Target, ferric uptake regulation protein: MDQTSLRGAGMKATYPRLKILELFELYPERHLSAADVYRLLMQSRVDIGLATVYRVLGQLSHAGLLARHQFDAQTSVFELAAKGQHDHLVCTACGAVAESSDPAIAEQARRRAARHGFVLDSYSLSLYGRCAQCRNAIKGVFE

Starting antibody Fv, with the heavy and light chains each numbered sequentially: VH: QVQLQQSGAELMKPGASVKISCKATGYSFTNFTSAWVKQRPGHGLEWIGEISSEVGIINYNEKFKGKATFTADTSSNTAYMQLSSLTSEDSAVYYCARVVINLYVLAYWGQGTTLTVSS VL: DIQMTQTTSSLSASLGDRVTISCRASQDIDDTLNWYQQKPDGTVKLLIYYTDKLYSGVPSRFSGSGSGTDYSLTISNLEQEDIATYFCQQEFSSRSTFGGGTKLEIK

All structures and outcomes below came from a structural model and have not been checked by experiment.

The first mutant combined heavy Y104F with light Y50H. Heavy Tyr104, in CDR-H3, lay against target Leu50, Ala51 and Tyr54, and light Tyr50, in CDR-L2, against target Arg55. The pair was predicted to be neutral, so the starting design remained the parent sequence. Both new rings kept those contacts, suggesting that neither tyrosine hydroxyl was essential.

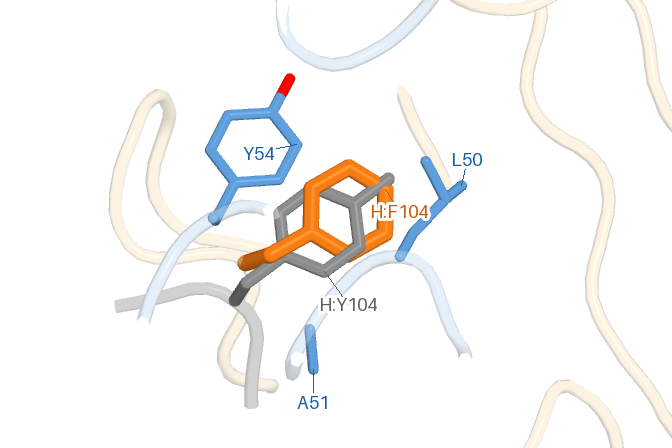
Heavy Y104F beside target Leu50, Ala51 and Tyr54, with the old side chain in gray, the new one in orange and target residues in blue. Only one of the repeated predictions is pictured each time, with dashes for its possible hydrogen bonds; the text goes by what most predictions agree on, which may be fewer bonds.

Light T32I and Y50S changed two neighbors of target Arg55: Thr32, in CDR-L1, hydrogen-bonded to it, and Tyr50 rested against it. Computed binding hardly moved, and neither substitution was kept. Ile32 replaced the hydrogen bond with nonpolar contact, Ser50 only grazed the arginine, and light Asp30 lost its salt bridge to it. Polar bonds to Arg55 may be worth little because water competes for them.

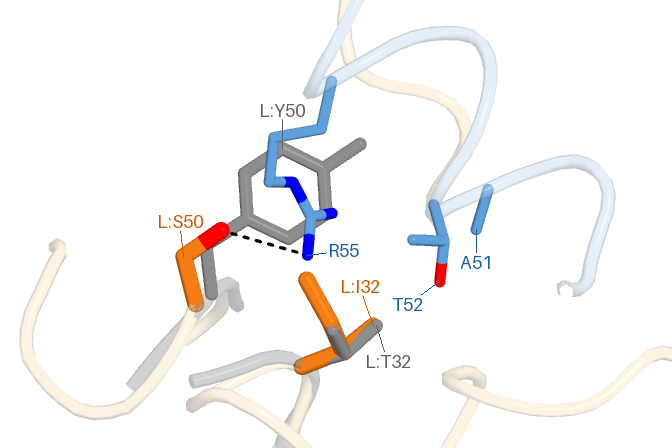
Light T32I and Y50S with target Ala51, Thr52 and Arg55.

Heavy Y104E put a charge in place of the ring on target Leu50, Ala51 and Tyr54. It came with light F92Y in CDR-L3, where Phe92 touched target Pro16 and Thr52 and made backbone hydrogen bonds to Gly49 and Thr52. This mutant ranked level with the parent sequence and was set aside. Glu104 had no lasting contact, while Tyr92 retained Pro16 and both bonds. A ring at heavy 104 therefore seemed dispensable.

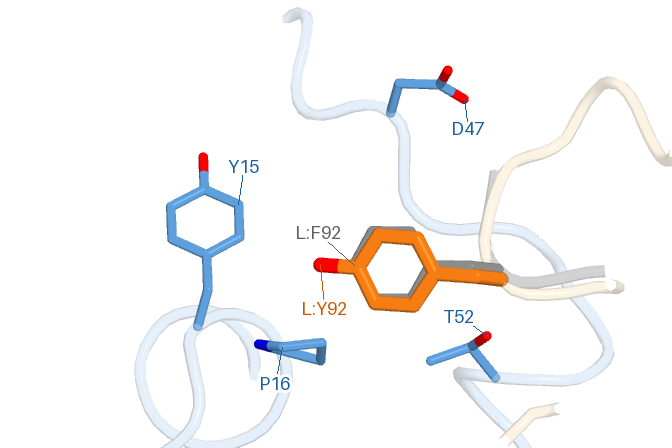
Light F92Y with target Tyr15, Pro16, Asp47 and Thr52.

Next came heavy I57V and light E91Q. Heavy Ile57, in CDR-H2, leaned on target Tyr38; light Glu91 touched target Ala51 and hydrogen-bonded through its backbone to Thr52. The mutant was predicted to bind about equally well and was not adopted. The shorter Val57 scarcely reached Tyr38, and Gln91 reproduced the glutamate's contacts, which apparently did not need a charge.

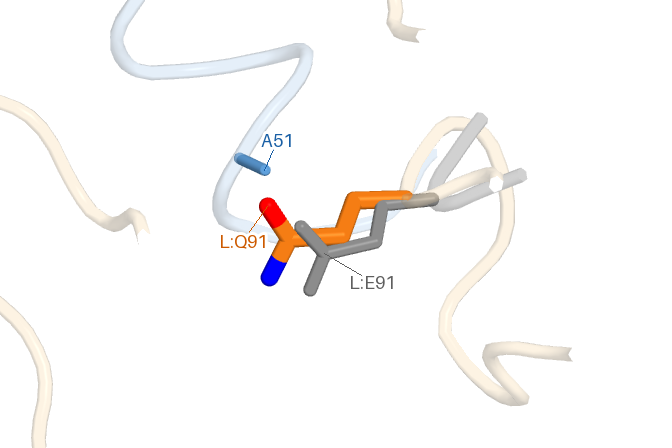
Light E91Q beside target Ala51.

Heavy Y104P and light D30P introduced proline into CDR-H3 and CDR-L1. Heavy Tyr104 had covered target Leu50, Ala51 and Tyr54, while light Asp30 touched target Thr14 and held Arg55 by a salt bridge and a backbone hydrogen bond. Computed binding went down sharply, and the mutant was discarded. The model could not place the antibody reliably, leaving no contacts to interpret. Proline restricts the backbone and lacks an amide hydrogen, so either loop might have been distorted.

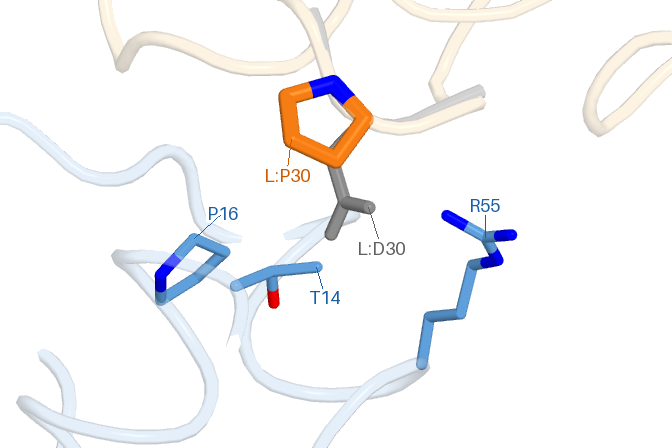
Light D30P with target Thr14, Pro16 and Arg55.

Heavy F29Y altered a CDR-H1 residue with no stable target contact, and light E91M replaced the glutamate next to target Ala51 and Thr52. The combination scored above the parent sequence and replaced it. Heavy Tyr29 reached target Gln74. Light Met91 stayed against Ala51 without the bond to Thr52, and light Tyr50 gained a hydrogen bond to the Ala51 backbone. Methionine plausibly suits the alanine's methyl group better than a carboxylate does, though the gain could have come from either substitution.

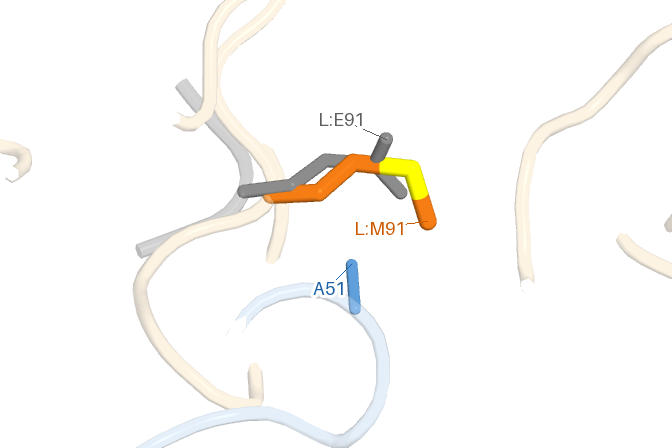
Light E91M beside target Ala51.

On this background, heavy Y104W enlarged the ring facing target Leu50, Ala51 and Tyr54, and light F92L removed the ring touching target Pro16 and Thr52. The mutant ranked lower and was dropped. Trp104 kept the tyrosine's partners, and Leu92 kept its backbone bonds but no longer met Pro16. Heavy Tyr29 also left target Gln74, and light Thr32 lost its hold on Ala51 and Thr52. Aromatic rings stack well on proline, so losing that pairing may have mattered, as may the tryptophan's bulk.

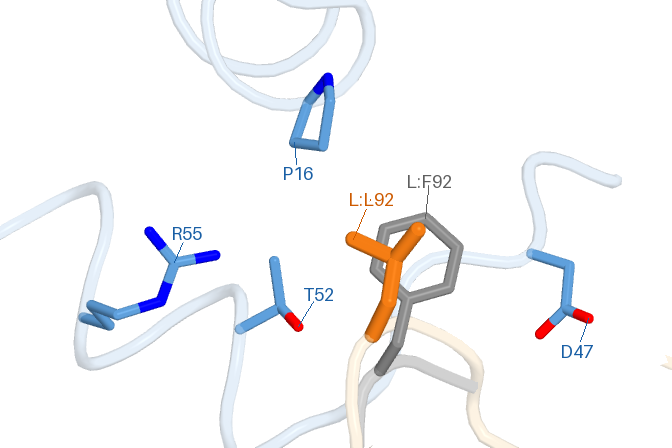
Light F92L with target Pro16, Asp47, Thr52 and Arg55.

Heavy I101G removed a side chain that just brushed target Gln74. Its partner, light Y50V, replaced the tyrosine that lay along target Arg55 and bonded to the Ala51 backbone. The predicted effect was neutral, and the parent sequence stood. Gly101 made no persistent contact, and Val50 still touched Arg55 but lacked the hydrogen bond. Neither lost interaction appeared to be critical.

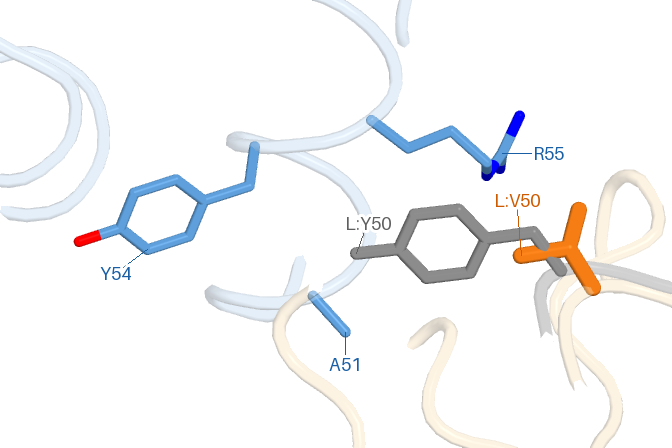
Light Y50V with target Ala51, Tyr54 and Arg55.

Light T32E and M91L both bordered target Ala51, with Thr32 also hydrogen-bonding to target Thr52 and Arg55. The mutant scored alongside the parent sequence and went no further. Leu91 touched Ala51 and regained the backbone bond to Thr52. Glu32 formed a salt bridge with Arg55, but light Asp30 lost both its bonds to that residue, and light Tyr50 its bond to Ala51. One acid probably just took over from the other.

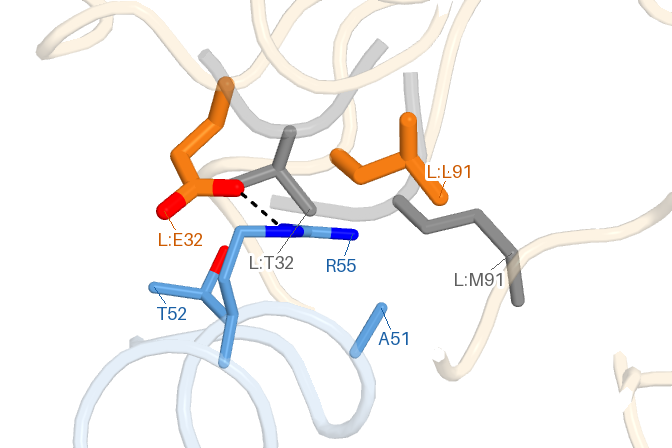
Light T32E and M91L with target Ala51, Thr52 and Arg55.

Heavy Y104P returned, now with light T32V. Heavy Tyr104 still faced target Leu50, Ala51 and Tyr54, and light Thr32 touched Ala51 and bonded to Thr52 and Arg55. This mutant was predicted to bind better and became the parent sequence. Pro104 reached the same residues as the tyrosine, while Val32 made nonpolar contact with Ala51 and Thr52. In CDR-H2, heavy Glu50 gained a hydrogen bond to target Tyr38, Asn59 met Met42, and Val55 shifted from Leu50 toward Arg39.

Compact nonpolar side chains may fit closely against the target helix bearing Ala51, although their separate effects were not resolved. Because Pro104 was accommodated here, the earlier double-proline loss more likely arose from light D30P or from that particular combination.

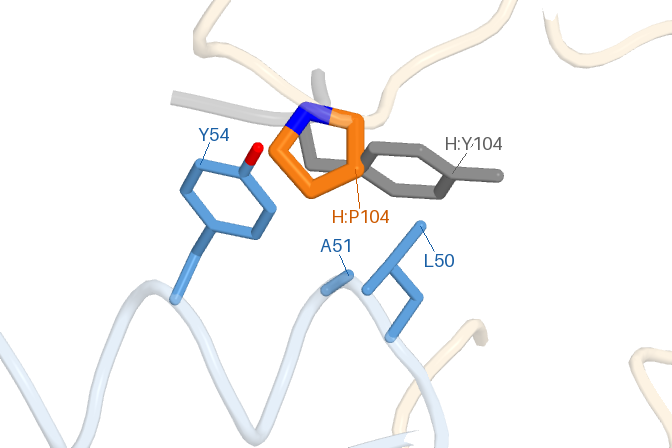
Heavy Y104P with target Leu50, Ala51 and Tyr54.

Heavy E50P was paired with light Y50Q. Heavy Glu50 had the new hydrogen bond to target Tyr38, and light Tyr50 contacted target Ala51 and Arg55. The pair was predicted to be strongly deleterious and was rejected. Pro50 had no sustained contact, and Gln50 only skimmed Arg55, which now had the positive light Lys53 nearby. Contacts from heavy Asn59 to target Met42 and light Ser93 to target Asp47 also disappeared. Since light 50 had tolerated histidine, serine and valine, a proline disturbing the strand leading into CDR-H2 was the likelier cause.

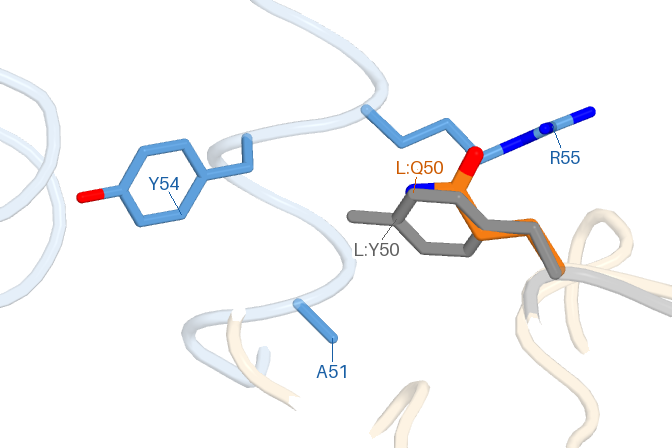
Light Y50Q with target Ala51, Tyr54 and Arg55.

Heavy Y29P replaced the ring touching target Gln74, and heavy V55I lengthened a residue lying against target Ala35, Tyr38 and Arg39. Computed binding was essentially unchanged, so neither was retained. Pro29 lost Gln74, whereas Ile55 added contact with target Leu50 and a backbone hydrogen bond to Arg39. Either these changes offset each other or both were minor.

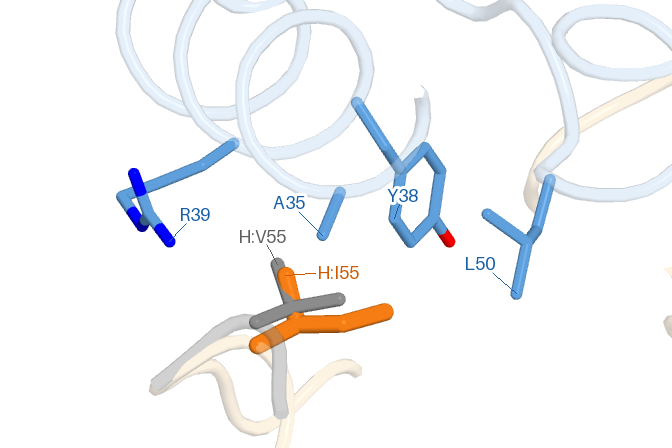
Heavy V55I with target Ala35, Tyr38, Arg39 and Leu50.

Heavy V100T changed a CDR-H3 residue that did not engage the target, and light D30F replaced an aspartate by then left with only a backbone hydrogen bond to target Arg55. Computed binding went up, and both were carried forward. Thr100 also stayed clear of the target, while Phe30 settled against target Thr14 and Pro16. Heavy Asn59 took over the Tyr38 bond from heavy Glu50, and light Lys53 came close to Arg55. Covering the nonpolar proline with a ring was the most apparent reason for the gain, though an indirect effect of Thr100 remained possible.

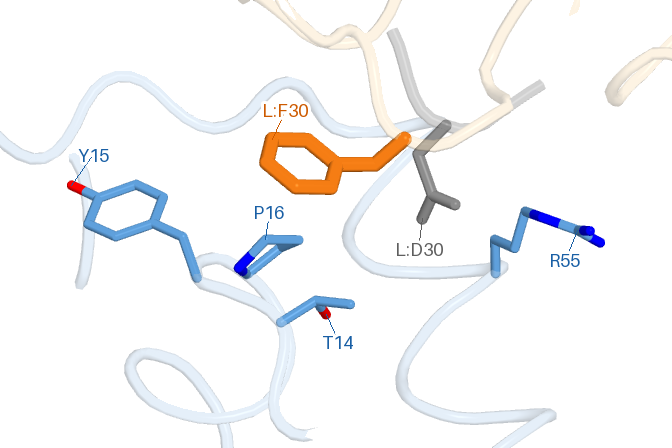
Light D30F with target Thr14, Tyr15, Pro16 and Arg55.

Heavy V55A shortened the valine that touched target Ala35 and Tyr38 and bonded through its backbone to Arg39. It was combined with light S94T, where the serine touched target Tyr38 and bonded to Asp47 through both backbone and side chain. The mutant ranked neither higher nor lower and was not kept. Both new residues lost Tyr38 but preserved their hydrogen bonds, and Thr94 added contact with Asp47. The shared hydroxyl probably let threonine stand in for serine.

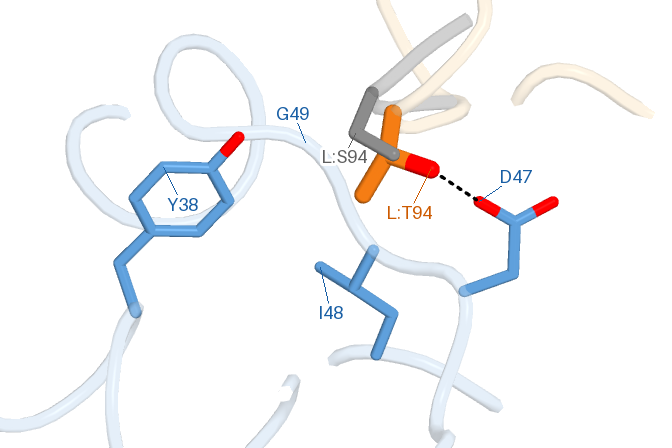
Light S94T with target Tyr38, Asp47, Ile48 and Gly49.

Light Y50L and F92K removed two aromatic rings. Tyr50 contacted target Ala51 and Arg55; Phe92 was now nestled among target Tyr15, Pro16, Ile48 and Thr52, with its backbone bonds to Gly49 and Thr52 intact. The mutant scored far below the parent sequence and was abandoned. No dependable binding arrangement emerged. Given the earlier tolerance at light 50, placing a charged lysine in the largely nonpolar site of Phe92 was the more probable cause, though it was not tested alone.

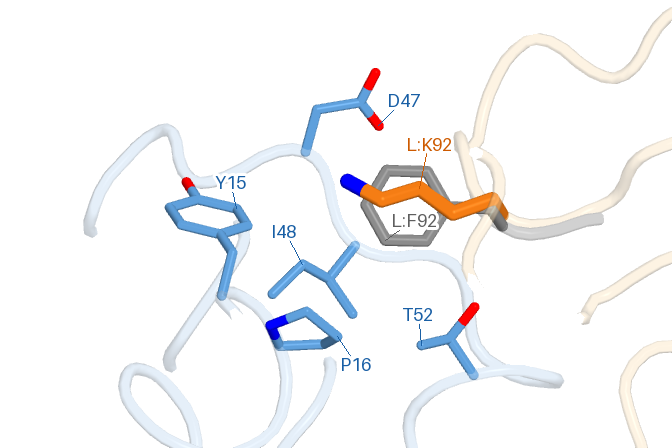
Light F92K, overlaid on the parent sequence's pose, with target Tyr15, Pro16, Asp47, Ile48 and Thr52.

Heavy V55A, again trimming the valine on target Ala35 and Tyr38, was also tried with heavy L103Q, at a CDR-H3 position without regular target contact. The substitutions were predicted to be neutral and were left out. Ala55 kept Ala35 and the backbone bond to Arg39, and Gln103 did not engage the target. Heavy Glu50 bonded to Tyr38 and heavy Glu54 met Ala35, perhaps compensating for the smaller side chain.

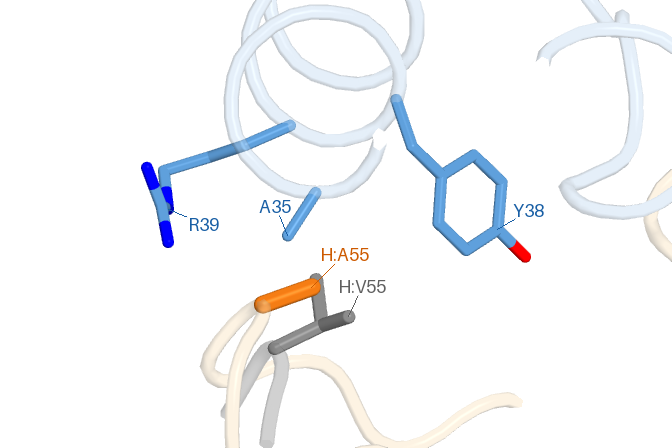
Heavy V55A with target Ala35, Tyr38 and Arg39.

The best design overall carried heavy F29Y, V100T and Y104P and light D30F, T32V and E91M. It ranked far higher than the starting antibody and had a confidently modelled interface.

Final sequence: VH: QVQLQQSGAELMKPGASVKISCKATGYSYTNFTSAWVKQRPGHGLEWIGEISSEVGIINYNEKFKGKATFTADTSSNTAYMQLSSLTSEDSAVYYCARVTINLPVLAYWGQGTTLTVSS VL: DIQMTQTTSSLSASLGDRVTISCRASQDIFDVLNWYQQKPDGTVKLLIYYTDKLYSGVPSRFSGSGSGTDYSLTISNLEQEDIATYFCQQMFSSRSTFGGGTKLEIK

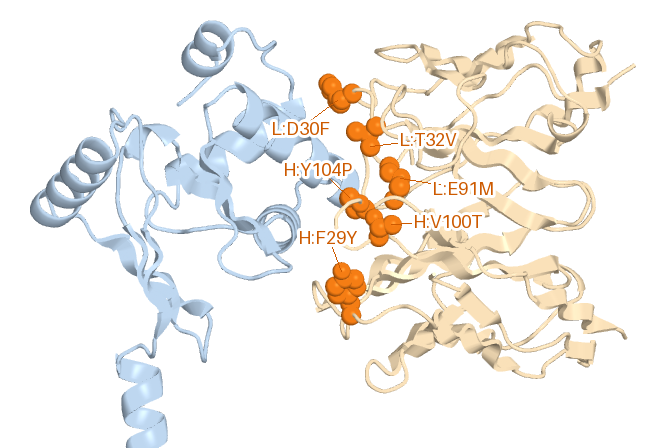
The final complex, with the target in pale blue, the antibody in pale orange and side chains that differ from the start as orange spheres.

For this target, the predictions favored nonpolar coverage of the Pro16 loop-helix junction and the helix bearing Ala51. Light 92 appeared to need an aromatic ring against target Pro16, with backbone bonds to Gly49 and Thr52, and phenylalanine at light 30 extended that coverage to Thr14. Around target Ala51, the favored set was valine at light 32, methionine or leucine at light 91 and proline at heavy 104. A small hydroxyl side chain at light 94 served target Asp47. Heavy 55 and 57 accepted aliphatic residues of varying size near target Tyr38, which took a hydrogen bond from heavy Asn59 or Glu50. Light 50 was fairly permissive, and a new salt bridge to target Arg55 brought no predicted gain.

The predictions argued against leucine or lysine at light 92, proline at light 30 or heavy 50, and possibly tryptophan at heavy 104. Every substitution was tested in a pair, so each of these preferences remains an inference.